The target was an apoptosis-related protein from Plasmodiidae, possibly just one domain of it. The site lay on two helical stretches, where hydrophobic side chains sat among glutamines and charged residues.

Target sequence: MNAERAEANSRLLELSKRNLENKTQKELEQKQKQEEQQEQRRIIMKSLLTPDAHARLSRIAIVKEEKARRIEDIIIRNSQMGLLHRKIDDEQLIKIIEQVSEKIYKKEPVIEIRRRKQFDDDDDFNEEDYT

The binder was a 123-residue nanobody (VHH), starting from: EVQLVESGGGLVQPGGSLRLSCAASGFTFILYSMSWVRQAPGKGLEWIGRITAFLYTKYNPSLESLVTISRDNSKNTLYLQMNSLRAEDTATYYCARTIYVGDGTDEVIEDYWGQGTTVTVSS

Predicted complex (target, then binder):
Amino acid sequence: MNAERAEANSRLLELSKRNLENKTQKELEQKQKQEEQQEQRRIIMKSLLTPDAHARLSRIAIVKEEKARRIEDIIIRNSQMGLLHRKIDDEQLIKIIEQVSEKIYKKEPVIEIRRRKQFDDDDDFNEEDYT
Amino acid sequence: EVQLVESGGGLVQPGGSLRLSCAASGFTFILYSMSWVRQAPGKGLEWIGRITAFLYTKYNPSLESLVTISRDNSKNTLYLQMNSLRAEDTATYYCARTIYVGDGTDEVIEDYWGQGTTVTVSS
Repeated sequence: MNAERAEANSRLLELSKRNLENKTQKELEQKQKQEEQQEQRRIIMKSLLTPDAHARLSRIAIVKEEKARRIEDIIIRNSQMGLLHRKIDDEQLIKIIEQVSEKIYKKEPVIEIRRRKQFDDDDDFNEEDYT
Repeated sequence: EVQLVESGGGLVQPGGSLRLSCAASGFTFILYSMSWVRQAPGKGLEWIGRITAFLYTKYNPSLESLVTISRDNSKNTLYLQMNSLRAEDTATYYCARTIYVGDGTDEVIEDYWGQGTTVTVSS
């Protein structure tokens, strides 16, 4: 066997092992990041939902994770648009669940939303909040 | 009232690193997406990236390997870590609150902006 060839093969094996170790480290970091994102979702939903509504959404997430994620996205988007003024109760959550179920066939979300001024009025009132 | 105050800018040598901060007040920080945008002298705005309320990040593809956006919700603070800085990274860096205006993940606007912090990369 050519000694130069054996030495080159050994170096290629070492590079391959280092690449595998780097892949494994990146996979662990990605898993930790995903766990952080999941926990952040729980924290945010607990702040936006009443306890009964939060419990219902948690049960849906166990069985139908993708549906629960779509519901969560709708809730956070409505909060960012200034459309939520108090915690979403169980009755309101059920309506959102029904809209998401219909959206799978119709591809459009429709959400019953309370006016911002009823719940976000810290003595600050203007016409632009009349939607 | 919404306030965003950037800090951490200054003079840095090429190849260096810098972390910018953005202190947020006047709104429930944890519920909002946040963005970094920069403007080089004499040029238009260049979007750097966004971090969502759920801690997902999206970056300008041309900057993705050089920057990392993070947030500390207990301190109401947004961060931009920049590494391997180059002269072309000289700019005013702005943080901005980002809201959705439609159903798409990219249907967003920056509705409030900070005053910016200036980063100069020079020998």

One stretch of the site ran from target K33 to L48, the other from R69 to M81. All structures and binding changes here were computed from predicted interfaces, and none was measured. Each step made one mutation in the best nanobody so far, which I'll call the reference.

## Step 1: Y56R

For the Y56R variant, predicted affinity declined sharply. In the starting design, this CDR2 tyrosine rested against target Q37, but with arginine the model could not place the nanobody with confidence. An aromatic ring offers a glutamine a broad, firm surface, which a flexible arginine may have failed to replace. Its positive charge may also have been unwelcome near target R41.

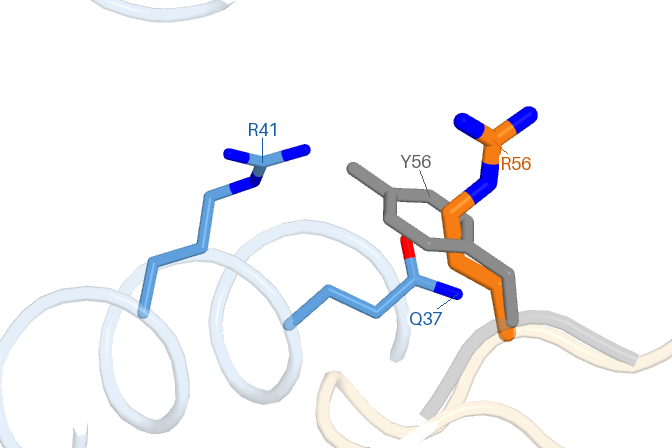
Y56R laid onto the reference pose near target Q37 and R41, with the old side chain gray, the new one orange and target residues blue. In every panel, a dashed line is a polar contact in that particular model; the discussion ignores those that don't recur across predictions.

## Step 2: T105H

Compared with the reference, the binder carrying T105H showed essentially no change in predicted affinity. The CDR3 threonine had no consistent contact with the target, and the histidine only grazed target R77 in a shifted pose. The larger side chain apparently found little useful to do, and threonine stayed.

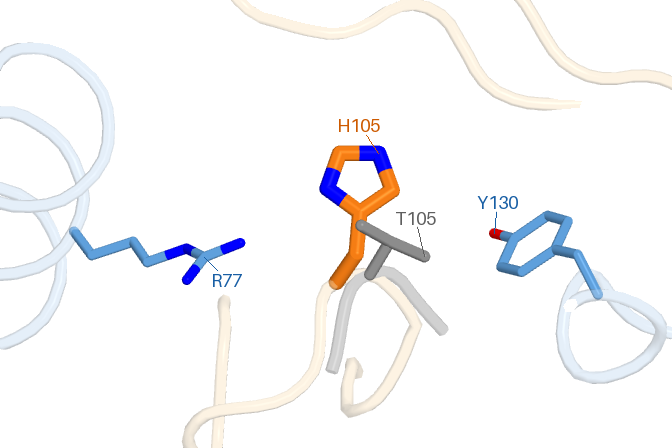
T105H near target R77 and Y130, with the old binder laid onto the new pose.

## Step 3: L55T

The L55T variant, set against the reference, was predicted to be a far weaker binder. L55 in CDR2 had leaned on target Q40 and made a backbone hydrogen bond to Q37. The threonine variant had no reliable pose. Threonine is shorter, more polar and branched next to the backbone, so it may have both lost the packing and disturbed the hydrogen bond.

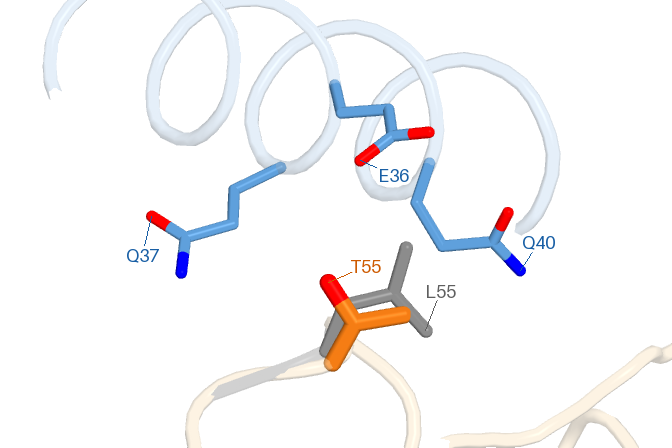
L55T laid onto the reference pose, beside target E36, Q37 and Q40.

## Step 4: S33L

With S33L, the nanobody was expected to bind the target worse. S33 in CDR1 had only brushed target Q80, and the leucine variant's placement was uncertain. A light contact does not always mean spare room: leucine was probably too bulky here, either for the interface or for the neighbouring binder loops.

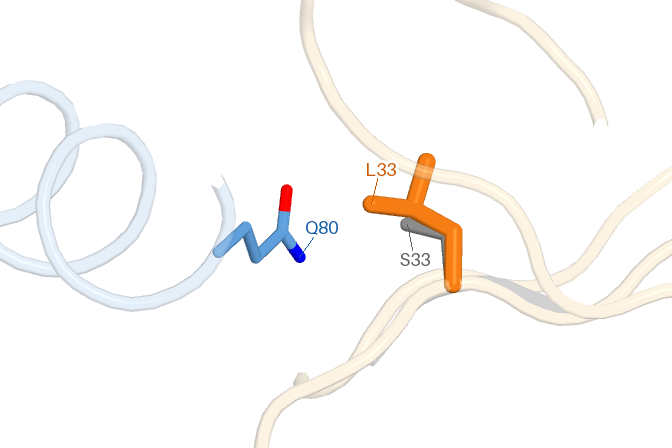
S33L laid onto the reference pose, beside target Q80.

## Step 5: I99S

After I99S, modelled recognition of the target continued about unaltered. Both isoleucine and serine at this CDR3 position made only glancing contact with target Q80. The pose shifted and binder Y100 gained a backbone hydrogen bond to Q80, without a net benefit. The isoleucine's bulk thus seemed dispensable, but with nothing gained, the reference stood.

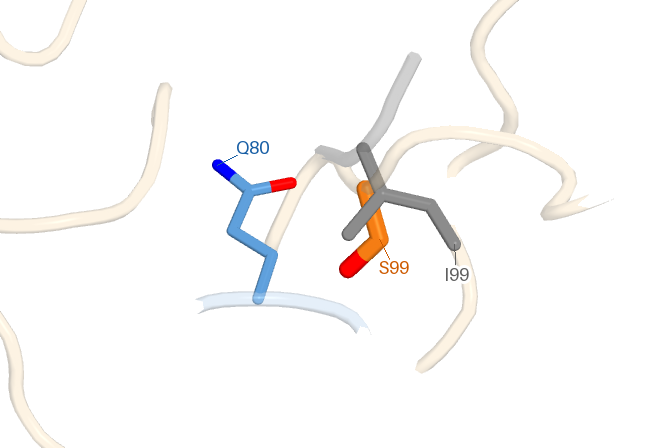
I99S near target Q80, with the old binder laid onto the new pose.

## Step 6: Y32S

Predicted affinity after Y32S was reduced. The CDR1 tyrosine had lain against target Q80, and the serine variant gave no trustworthy binding arrangement. Serine keeps a hydroxyl but lacks the ring and its reach, which suggested that the ring's contact with the glutamine mattered. The starting design remained the reference.

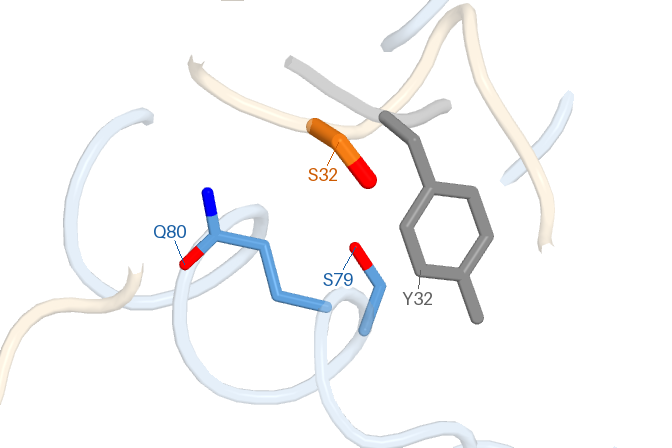
Y32S with target S79 and Q80.

## Step 7: D103I

For the D103I variant, computed affinity improved. D103 in CDR3 had made a backbone hydrogen bond to target R77. In the shifted pose, isoleucine instead packed against the target's Y105, outside the main site. A nonpolar side chain suits an aromatic face and is cheaper to remove from water than a carboxylate, which may explain the gain. D103I was carried forward.

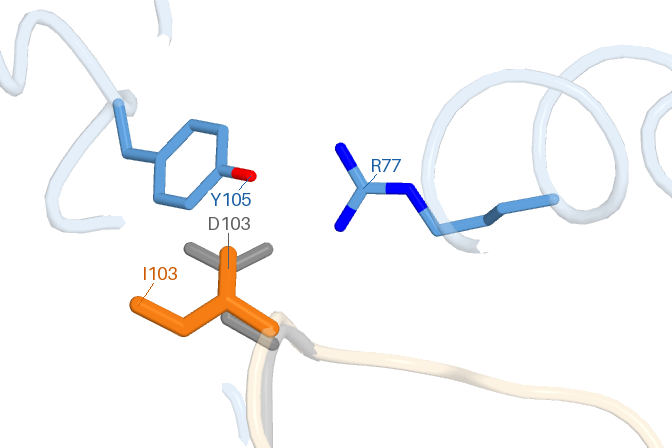
D103I near target R77 and Y105, with the old binder laid onto the new pose.

## Step 8: I99F

Compared with the new reference, the binder carrying I99F showed a large loss of predicted affinity. I99 had scarcely reached target Q80, and with phenylalanine no convincing complex emerged. Since serine had been tolerated earlier, the likely problem was size: this position seemed able to give up volume but unable to house a rigid ring.

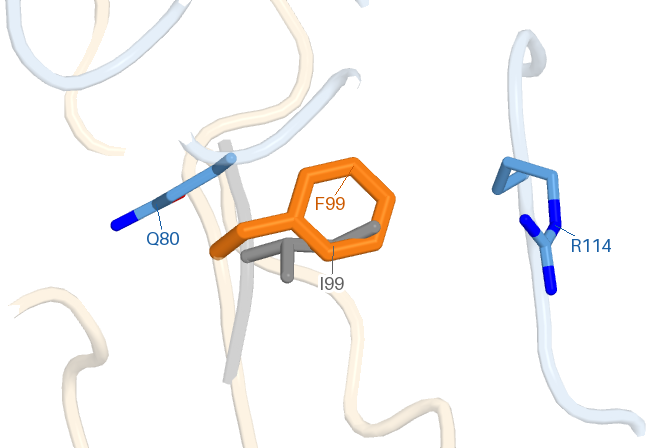
I99F laid onto the reference pose, with target Q80 and R114.

## Step 9: L55I

Set against the reference, the L55I variant was a much weaker binder in the model. L55 now contacted target E36 as well as Q40 and kept its backbone hydrogen bond to Q37, whereas the isoleucine variant could not be placed reliably. The two side chains match in size and are similarly hydrophobic, so shape was the probable cause. Like threonine, isoleucine branches at the beta carbon.

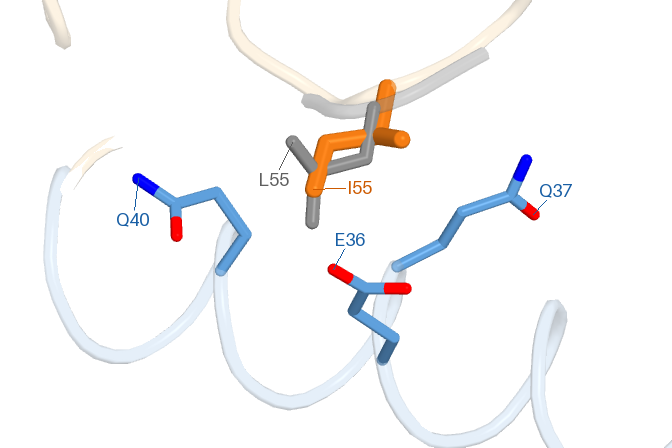
L55I with target E36, Q37 and Q40.

## Step 10: L55G

With L55G, the nanobody was predicted to bind far worse. Glycine left no side chain to lay against target E36 and Q40, and the model settled on no dependable pose. Beta branching could not explain this loss. Taken together, the three replacements suggested a need for leucine's particular reach and shape, and L55 stayed.

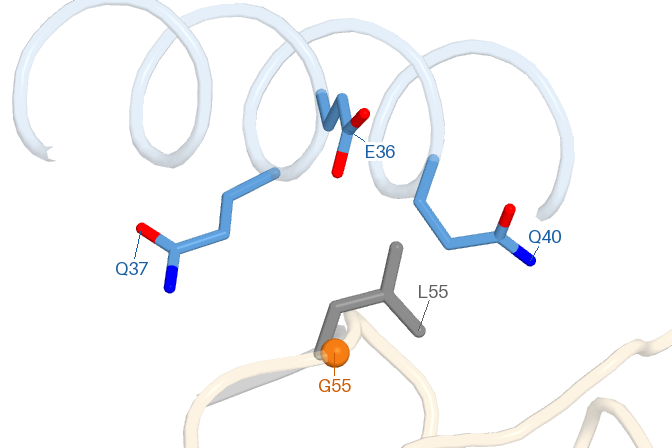
L55G laid onto the reference pose, beside target E36, Q37 and Q40.

## Step 11: F54N

Once F54N was made, predicted recognition of the target deteriorated severely. F54 in CDR2 had bridged both helical stretches, touching target R41, I44 and M45 on one and E72 and I76 on the other. The asparagine variant's position was unresolved. A small polar amide was presumably a poor cover for the hydrophobic patch formed by I44, M45 and I76.

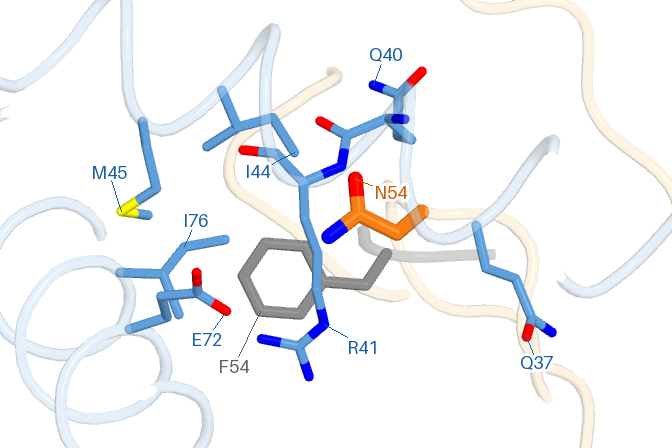
F54N laid onto the reference pose, among target residues including R41, I44, M45, E72 and I76.

## Step 12: Y100P

Predicted affinity after Y100P was greatly improved. Y100 in CDR3 had packed against target R77 and Q80, and proline kept both contacts and added M81 as the pose shifted. Its compact nonpolar ring suits a methionine, and its restricted backbone may have held the loop in a favorable shape. Y100P joined D103I in the reference.

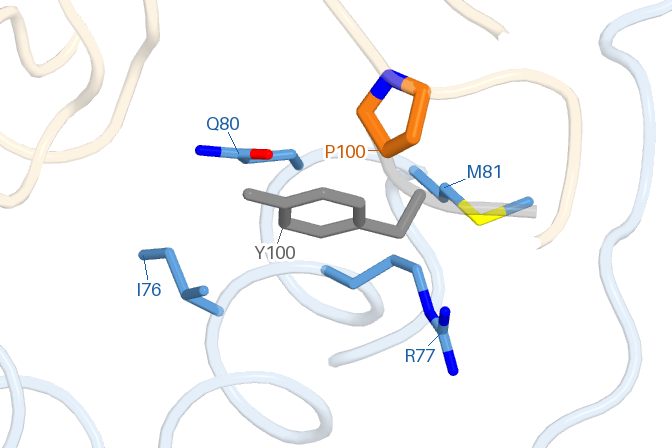
Y100P with target I76, R77, Q80 and M81.

## Step 13: F54W

For the F54W variant, modelled affinity declined steeply. In this reference, F54 sat against target R41, I44, M45 and I76, while tryptophan yielded no credible pose. Being aromatic was evidently not enough, and the larger indole probably did not fit between the helices. Along with F54N, this pointed to a need for both nonpolar character and a close match in size.

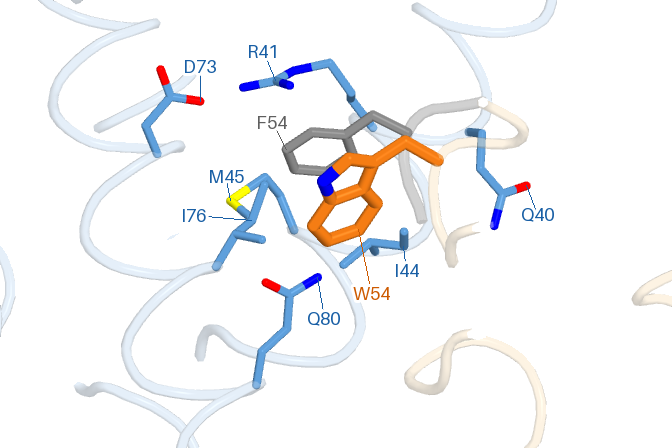
F54W among target residues including R41, I44, M45, D73 and I76.

## Step 14: A53P

Relative to the reference, the binder carrying A53P showed a loss of predicted affinity. A53 in CDR2 had lightly touched target Q40, I44, I76 and Q80. Proline pressed more firmly on I76 in a shifted pose, so the contacts alone did not explain the loss. It may have strained the backbone leading into binder F54 and L55. Alanine was kept.

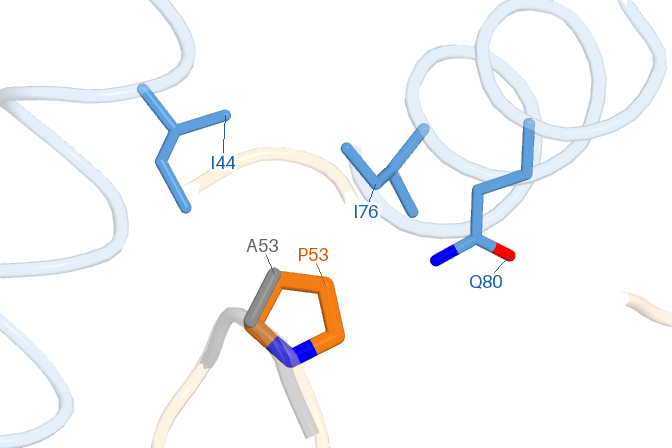
A53P with target I44, I76 and Q80.

## Step 15: I109R

The I109R variant, set against the reference, was predicted to be a stronger binder. I109 in CDR3 had rested on target D123, but the pose shifted and arginine had no persistent target contact, so no specific interaction accounted for the gain. A positive charge might have suited the target's acidic tail at a distance, or simply tolerated exposure to water better. I109R was kept.

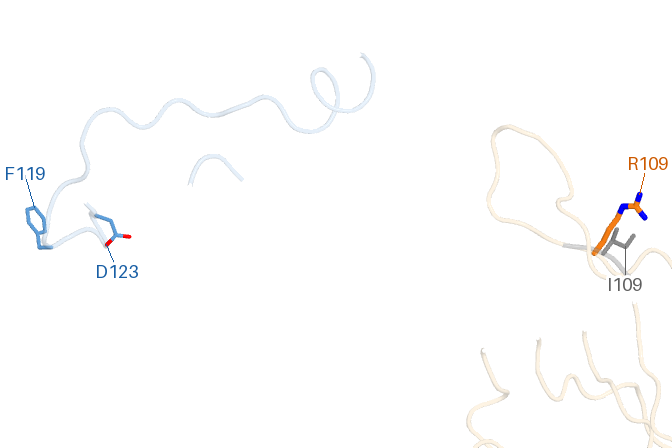
I109R with target F119 and D123.

## The resulting design

The best design carried D103I, Y100P and I109R, all in CDR3. It was predicted to bind far better than the start, with a confidently modelled interface.

Final sequence: EVQLVESGGGLVQPGGSLRLSCAASGFTFILYSMSWVRQAPGKGLEWIGRITAFLYTKYNPSLESLVTISRDNSKNTLYLQMNSLRAEDTATYYCARTIPVGIGTDEVREDYWGQGTTVTVSS

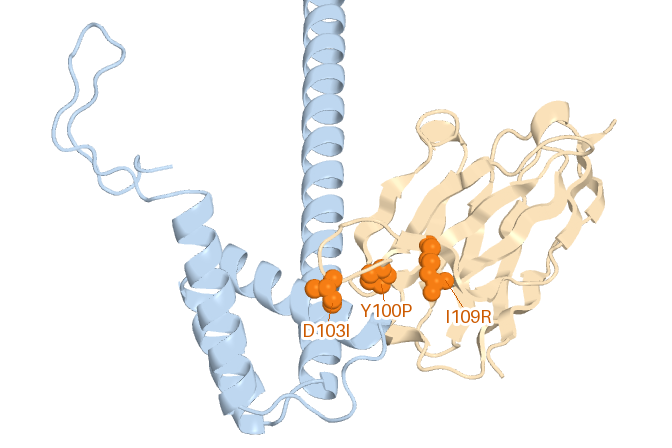
The whole final complex, with the target pale blue, the binder pale orange and side chains that differ from the start as orange spheres.

## What this target wanted

The predictions favored a closely fitted CDR2. Binder position 54 wanted phenylalanine, which in the final complex covered target I44, M45 and I76 and reached R41, E72 and D73. Position 55 wanted leucine against target E36 and Q40, with a backbone hydrogen bond to Q37. Tyrosine at 56 lay on target Q37 and hydrogen bonded to R41.

The other loops gathered around target Q80. In CDR1, Y32 supplied a ring against it, while L31, which was never varied, made a backbone hydrogen bond to it and contacted target I44, L48 and I76. In CDR3, the model favored proline at 100 against target R77, Q80 and M81, and binder T105 made a backbone hydrogen bond to R77. It also preferred isoleucine at 103 and arginine at 109, though neither was a steady contact in the final complex, so the reasons were less certain.

The predictions argued against extra bulk at binder positions 33 and 99, proline at 53, and trading the tyrosine at 32 for serine or the one at 56 for arginine. At 54 and 55, they favored keeping the exact side-chain shapes, since even the conservative-looking F54W and L55I brought large losses in predicted affinity.